# Shaping a minibinder for a PTS EIIB type-2 domain

The target is a PTS EIIB type-2 domain-containing protein from the Terrabacteria group. EIIB domains pass a phosphoryl group to incoming sugars in the bacterial phosphotransferase system.

Target sequence: MAEMYRVLAVCGAGLATSTHVAKTLQNGLEQRGIETQIRTCSVAESNGVMFQYKPHVILATVSVNSIQPPEGTPVYSGVPLLTGVGSAKVLDEIAAYLTELDKK

Starting binder, 89 residues: SPPFDLDKFLAIPRARQILRGAALMMNGFDDRKAQRTARRLKRKMKREIPNGSADDFARFIRREVLRATGDPELADGVADQFREIAREQ

The site draws on three stretches of the target: Gly12, Ala13, Ala16, Thr17 and His20; Thr61, Val62, Ser63 and Ser66; and Val79, Pro80 and Leu82 through Val85. These helices and loops offer nonpolar side chains alongside hydroxyl and backbone groups that can form hydrogen bonds.

Every structure and binding outcome described here is computed rather than measured. Each design makes replacements in the current lead, the best binder so far, which at first is the starting sequence.

## Design 1: I18L + M45F

How is I18L + M45F expected to bind relative to the starting binder?

Prediction: Likely improved.

In binder helix 2, Leu18 rests against target Thr83 and Val85, as isoleucine does before it. Position 45, in helix 3, makes no lasting target contact with either side chain. Elsewhere, binder Gln17 gains a hydrogen bond to the backbone of target Thr83, and binder Met25 gains packing against that threonine while binder Gln81 loses it. This design alone cannot separate the two replacements, and both carry forward into the current lead.

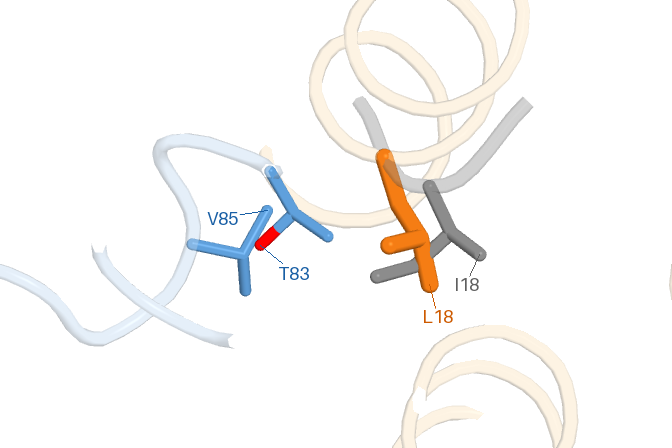
I18L, with the old side chain in gray, the new one in orange, and target Thr83 and Val85 in blue. Only one of the repeated predictions is pictured each time, with dashes for its possible hydrogen bonds; only those that persist from model to model count as bonds in the text.

## Design 2: Q17Y

In brief, what is the predicted consequence of Q17Y for binding?

Prediction: Steep decline.

Binder Gln17, in helix 2, hydrogen-bonds to the backbone of target Thr83 and lies against Val85. Tyrosine instead meets target His20 and Leu82, and the binder sits differently. The glutamine amide may help fix the binder's orientation in a way that a bulky ring cannot. The current lead stays.

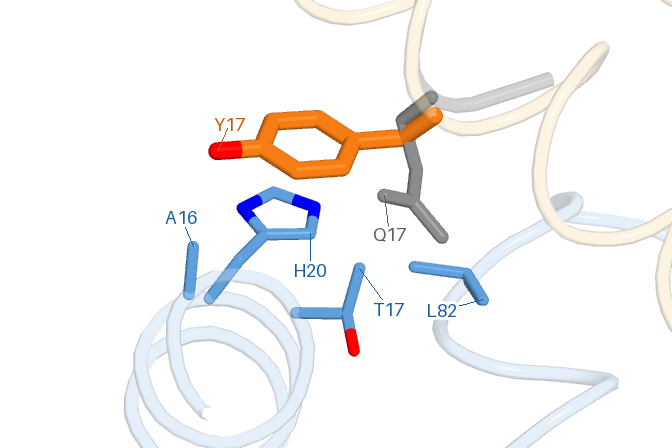
Q17Y near target Ala16, Thr17, His20 and Leu82, with the old binder laid onto the new pose.

## Design 3: E73R

What is the expected binding outcome of E73R?

Prediction: Probably diminished binding.

Glu73, in binder helix 5, lies against target Val62 and Ser63, and arginine keeps both partners. The contacts therefore do not explain the loss, although the switch from negative to positive charge may matter. The binder retains Glu73.

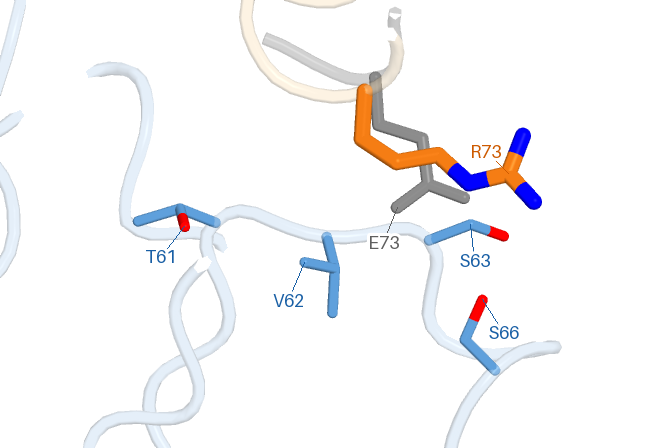
E73R beside target Thr61, Val62, Ser63 and Ser66.

## Design 4: Q17D + V78T

How should Q17D + V78T compare with the current lead?

Prediction: Binding is likely much impaired.

Binder Asp17 loses the hydrogen bond to the target Thr83 backbone and only grazes Thr83 and Val85. Aspartate is shorter than glutamine and lacks its amide donor, which could explain this. In binder helix 5, position 78 just brushes target Val79 and Thr83 as either valine or threonine. Binder Gln81 regains packing against Thr83, yet the pair is dropped, with neither replacement isolated as the cause.

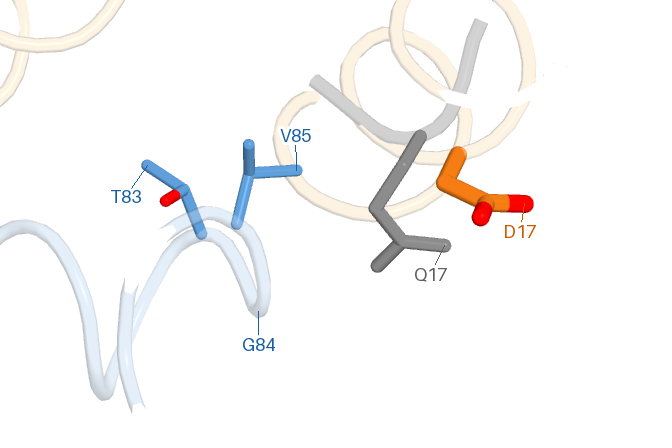
Q17D beside target Thr83, Gly84 and Val85.

## Design 5: Q17F + G28L

In a word or two, what is Q17F + G28L predicted to do to binding?

Prediction: Sharp decline.

Phenylalanine cannot make glutamine's side-chain hydrogen bond to target Thr83. The binder adopts another pose, with its Phe17 against target Ala16, His20 and Leu82. In a binder loop, Gly28 lightly touches target Ala16, whereas leucine finds no stable partner. Either replacement could contribute, and neither is kept.

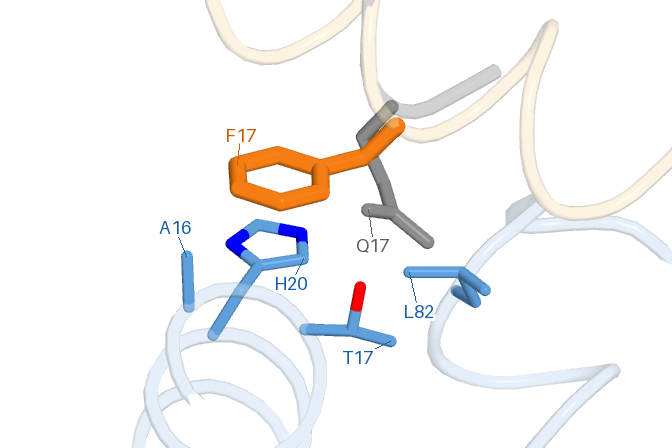
Q17F near target Ala16, Thr17, His20 and Leu82, with the old binder superimposed on the new pose.

## Design 6: L74F

What binding outcome is expected from L74F?

Prediction: Probably greatly diminished binding.

Leu74, in binder helix 5, skims target Thr61, Val79 and Leu82. Phenylalanine presses more fully against target Leu82 and Thr83, but other contacts shift. Binder Met25 trades target Thr83 for Thr17, and binder Phe29 loses target Ala16 and Leu82. The larger ring seems to gain its contacts at their expense, so Leu74 stays.

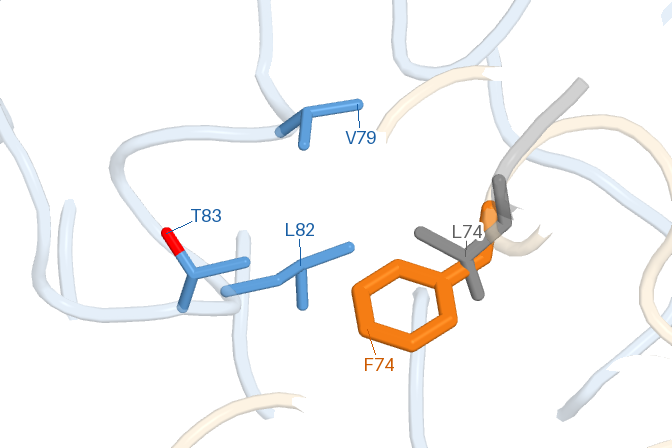
L74F beside target Val79, Leu82 and Thr83.

## Design 7: Q17F

How is Q17F alone expected to bind relative to the current lead?

Prediction: Likely impaired.

The backbone hydrogen bond to target Thr83 disappears, and the ring settles against target Ala16, Thr17, His20 and Leu82 in a changed pose. This replacement is thus enough to move the binder, and it is set aside. The loss is milder than in design 5, suggesting that G28L adds a cost there.

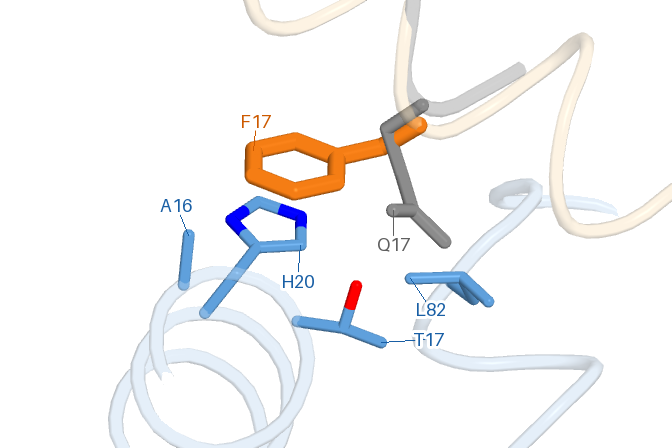
Q17F with target Ala16, Thr17, His20 and Leu82, the old binder overlaid on the new pose.

## Design 8: G21Q + F29V

Briefly, what is the predicted effect of G21Q + F29V on binding?

Prediction: Large decline.

In the current lead, Gly21 of helix 2 sits just within reach of target Leu82 and Thr83, while loop residue Phe29 covers target Ala16, His20 and Leu82. The variant cannot be placed reliably on the target, so its contacts are unknown. Glutamine may crowd a close approach, and valine may leave the ring's patch uncovered. Neither carries forward.

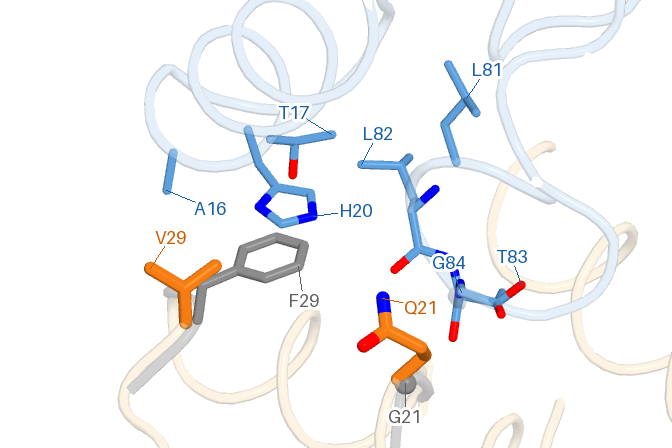
G21Q + F29V laid onto the earlier pose, near target Ala16, Thr17, His20, Leu82 and Thr83.

## Design 9: R14M + L18Y

What is the expected binding outcome of R14M + L18Y?

Prediction: Probably much weaker binding.

Both positions lie in binder helix 2, where Arg14 only brushes target Val85 and Leu18 nestles against Thr83 and Val85. No dependable pose emerges for the variant. Tyrosine may be too large for leucine's place, but the lost arginine charge could also matter. The current lead is unchanged.

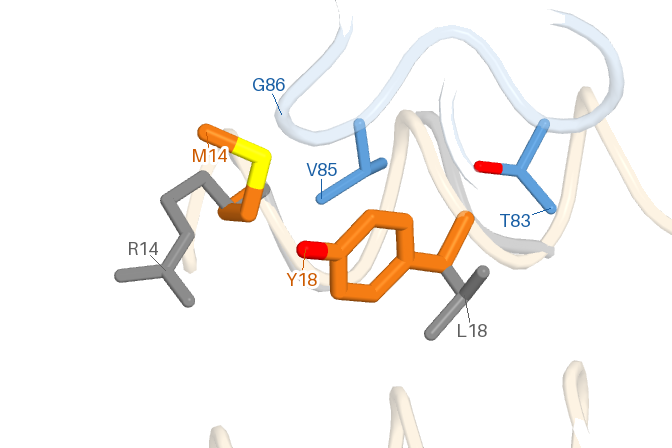
R14M + L18Y laid onto the earlier pose, beside target Thr83, Val85 and Gly86.

## Design 10: D71N + Q81A

How should D71N + Q81A fare against the current lead?

Prediction: Binding is likely severely impaired.

Binder loop residue Asp71 hydrogen-bonds to the backbone of target Ala13. Gln81, in binder helix 5, hydrogen-bonds to target Thr83 and the Val85 backbone. Asparagine removes a charge, and alanine's side chain cannot hydrogen-bond at all. The variant's placement is uncertain, and either change could be responsible. Both are discarded.

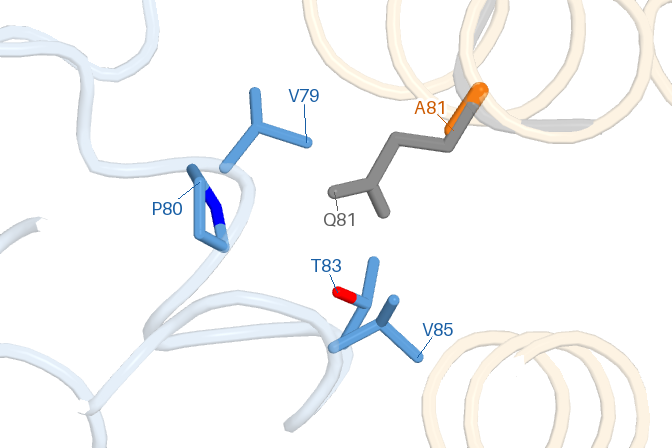
Q81A laid onto the earlier pose, beside target Val79, Pro80, Thr83 and Val85.

## Design 11: F29V

In short, what is F29V alone predicted to do to binding?

Prediction: Steep decline.

Without the binder's ring against target Ala16, His20 and Leu82, no convincing pose remains. Valine is nonpolar too, but probably too short to span this patch. F29V could thus account for design 8 by itself, leaving the effect of G21Q unknown. Phe29 stays.

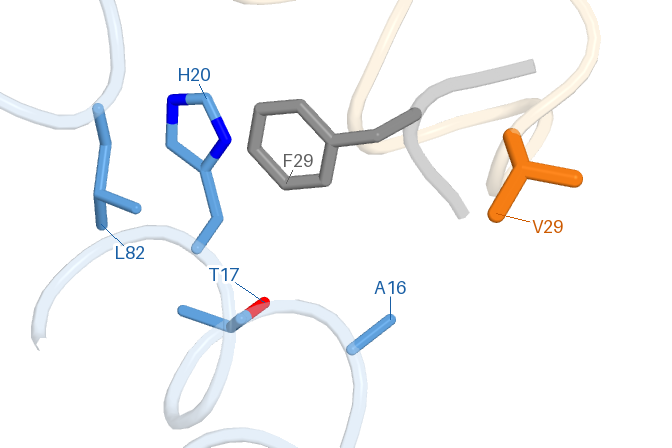
F29V laid onto the earlier pose, facing target Ala16, Thr17, His20 and Leu82.

## Design 12: F45M

What binding outcome is expected from F45M?

Prediction: Probably improved binding.

This restores the original methionine in binder helix 3. Neither side chain has a lasting contact with the target, but binder Gln81 recovers its packing against target Thr83. The effect is presumably indirect, perhaps because flexible methionine lets the binder's helices settle more comfortably. This design becomes the current lead, keeping Leu18.

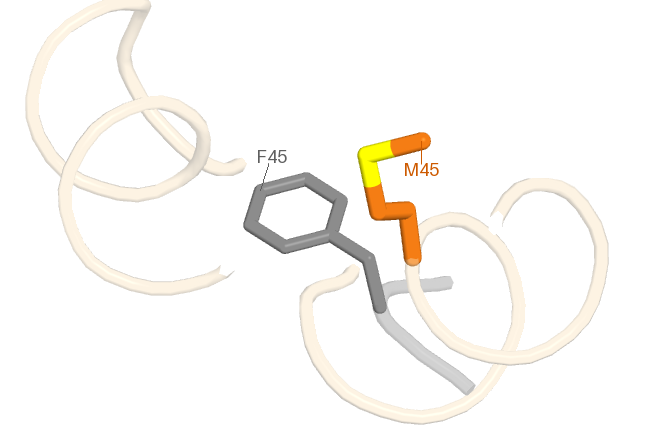
F45M, with no target residue near enough to be drawn.

## Design 13: L74R

How is L74R expected to bind relative to the current lead?

Prediction: Likely much impaired.

Binder Leu74 makes only light contact with target Thr61, Val79 and Leu82, yet arginine leaves the binder without a well-defined pose. A long, charged side chain probably fits poorly in these largely nonpolar surroundings. Together with L74F, this suggests limited room, and leucine is kept.

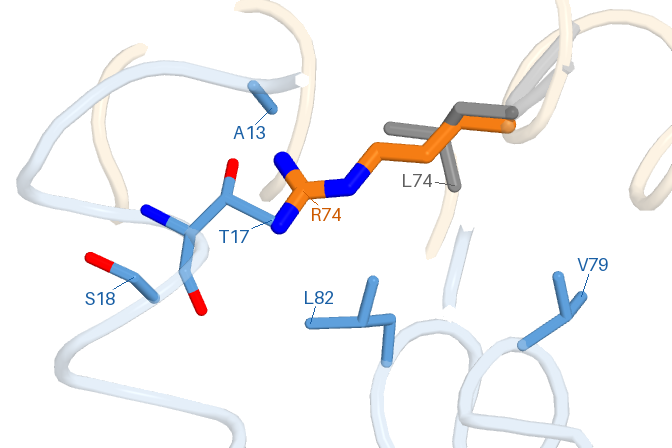
L74R laid onto the earlier pose, among target Ala13, Thr17, Ser18, Val79 and Leu82.

## Design 14: Q17F + F29I

In brief, what is the predicted binding consequence of Q17F + F29I?

Prediction: Sharp decline.

Binder position 17 gives up its hydrogen bond to target Thr83 and its packing against Gly84 and Val85. In a different pose, Phe17 takes over target Ala16, His20 and Leu82, the patch that binder Phe29 holds in the current lead. Binder Ile29 lands on target Thr61, Val62 and Val79. Covering the patch from another position appears to be a poor substitute, and the pair is dropped.

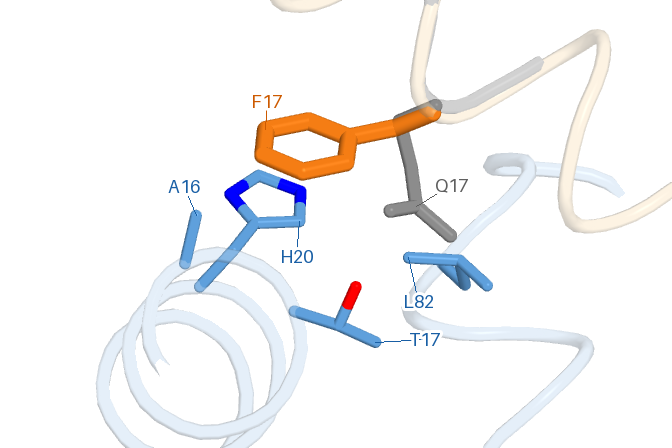
Q17F near target Ala16, Thr17, His20 and Leu82, with the old binder laid onto the new pose.

## Design 15: Q81Y

What is the expected binding outcome of Q81Y?

Prediction: Probably greatly diminished binding.

Binder Gln81 lies against target Thr83 and Val85 and hydrogen-bonds to both, reaching Val85 through its backbone. With tyrosine, the complex has no reliable arrangement. A rigid ring with a distant hydroxyl probably cannot reproduce the amide's closely spaced donor and acceptor. Gln81 remains.

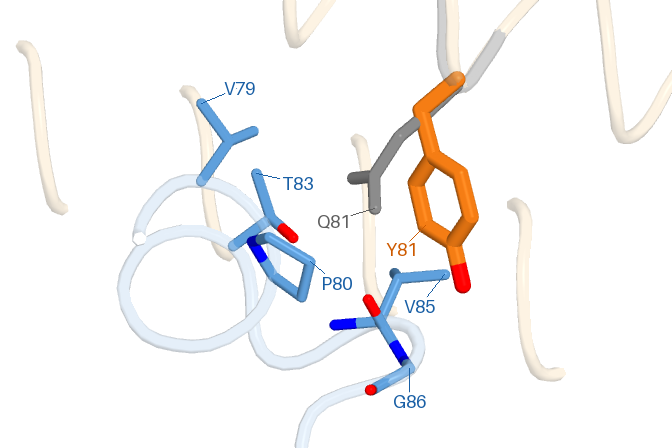
Q81Y laid onto the earlier pose, beside target Val79, Pro80, Thr83, Val85 and Gly86.

## Design 16: F29N

How should F29N compare with the current lead?

Prediction: Binding is likely severely impaired.

A small polar amide replaces the binder ring that covers target Ala16, His20 and Leu82, and the binder cannot be positioned with confidence. As with valine, the likely cause is the loss of a broad nonpolar face. The current lead stands.

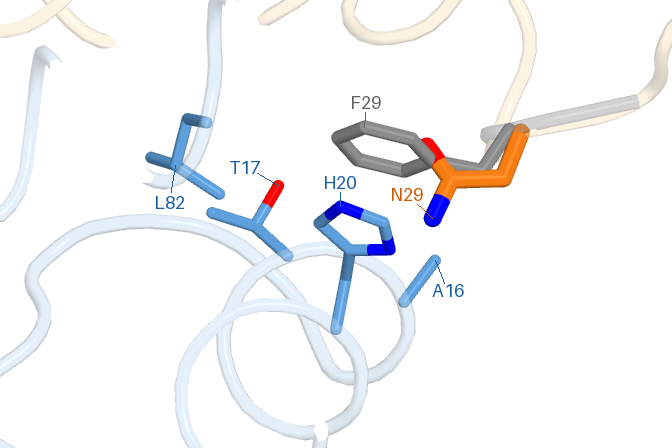
F29N laid onto the earlier pose, facing target Ala16, Thr17, His20 and Leu82.

## Design 17: L18V

In a word or two, what is L18V predicted to do to binding?

Prediction: Large decline.

Binder Leu18 reaches both target Thr83 and Val85, whereas valine keeps only Val85. Binder Met25 also loses its contact with Thr83. Valine is shorter and, like the starting isoleucine, branches next to the backbone, so leucine's more distant branch may suit this surface better. Leu18 is retained.

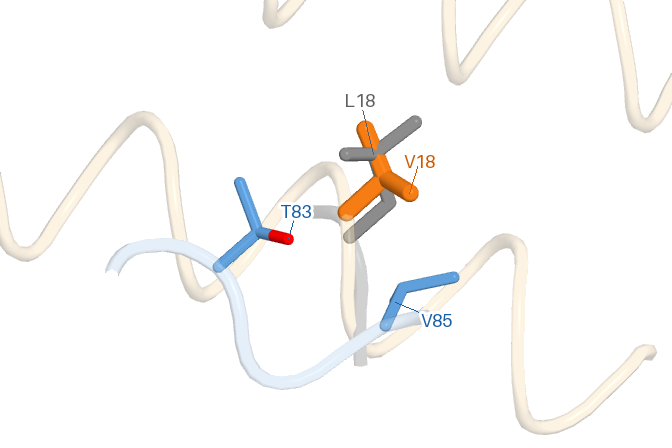
L18V beside target Thr83 and Val85.

## The final design

The best binder overall comes from design 12: SPPFDLDKFLAIPRARQLLRGAALMMNGFDDRKAQRTARRLKRKMKREIPNGSADDFARFIRREVLRATGDPELADGVADQFREIAREQ

It is predicted to bind far better than the starting binder, with a confidently modelled interface. Because position 45 returns to methionine, I18L is the only difference and earns the credit.

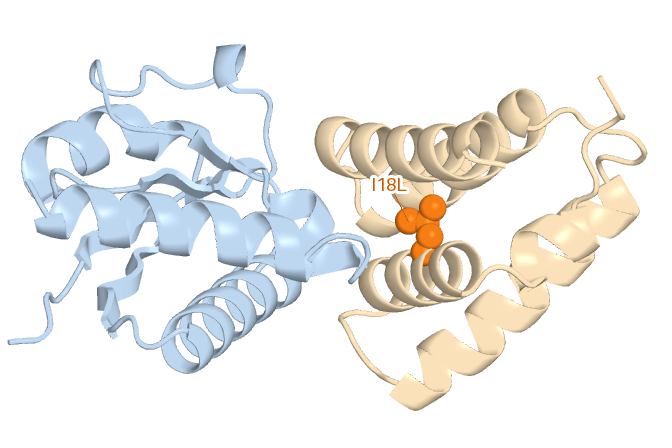
The final complex, with the target in pale blue, the binder in pale orange and the I18L side chain as orange spheres.

## What this target wants

The predictions favor a close fit around target Leu82 through Val85. Leucine at binder position 18 covers Thr83 and Val85, while binder Met25, never varied here, lies against Leu82 and Thr83. Glutamines at binder positions 17 and 81 supply hydrogen bonds to the same stretch. On the patch formed by target Ala16, His20 and Leu82, the favored partner is the broad ring of binder Phe29.

Two acidic binder residues complete the modelled interface. Glu73 meets target Val62 and Ser63 and is preferred to arginine. Asp71 bonds to the target Ala13 backbone, though its contribution is never isolated.

Within the binder, the predictions favor keeping methionine at 45 and leucine at 74. They argue against aromatic rings at 17 or 81, valine or isoleucine at 18, small side chains at 29, and bulkier ones at 74.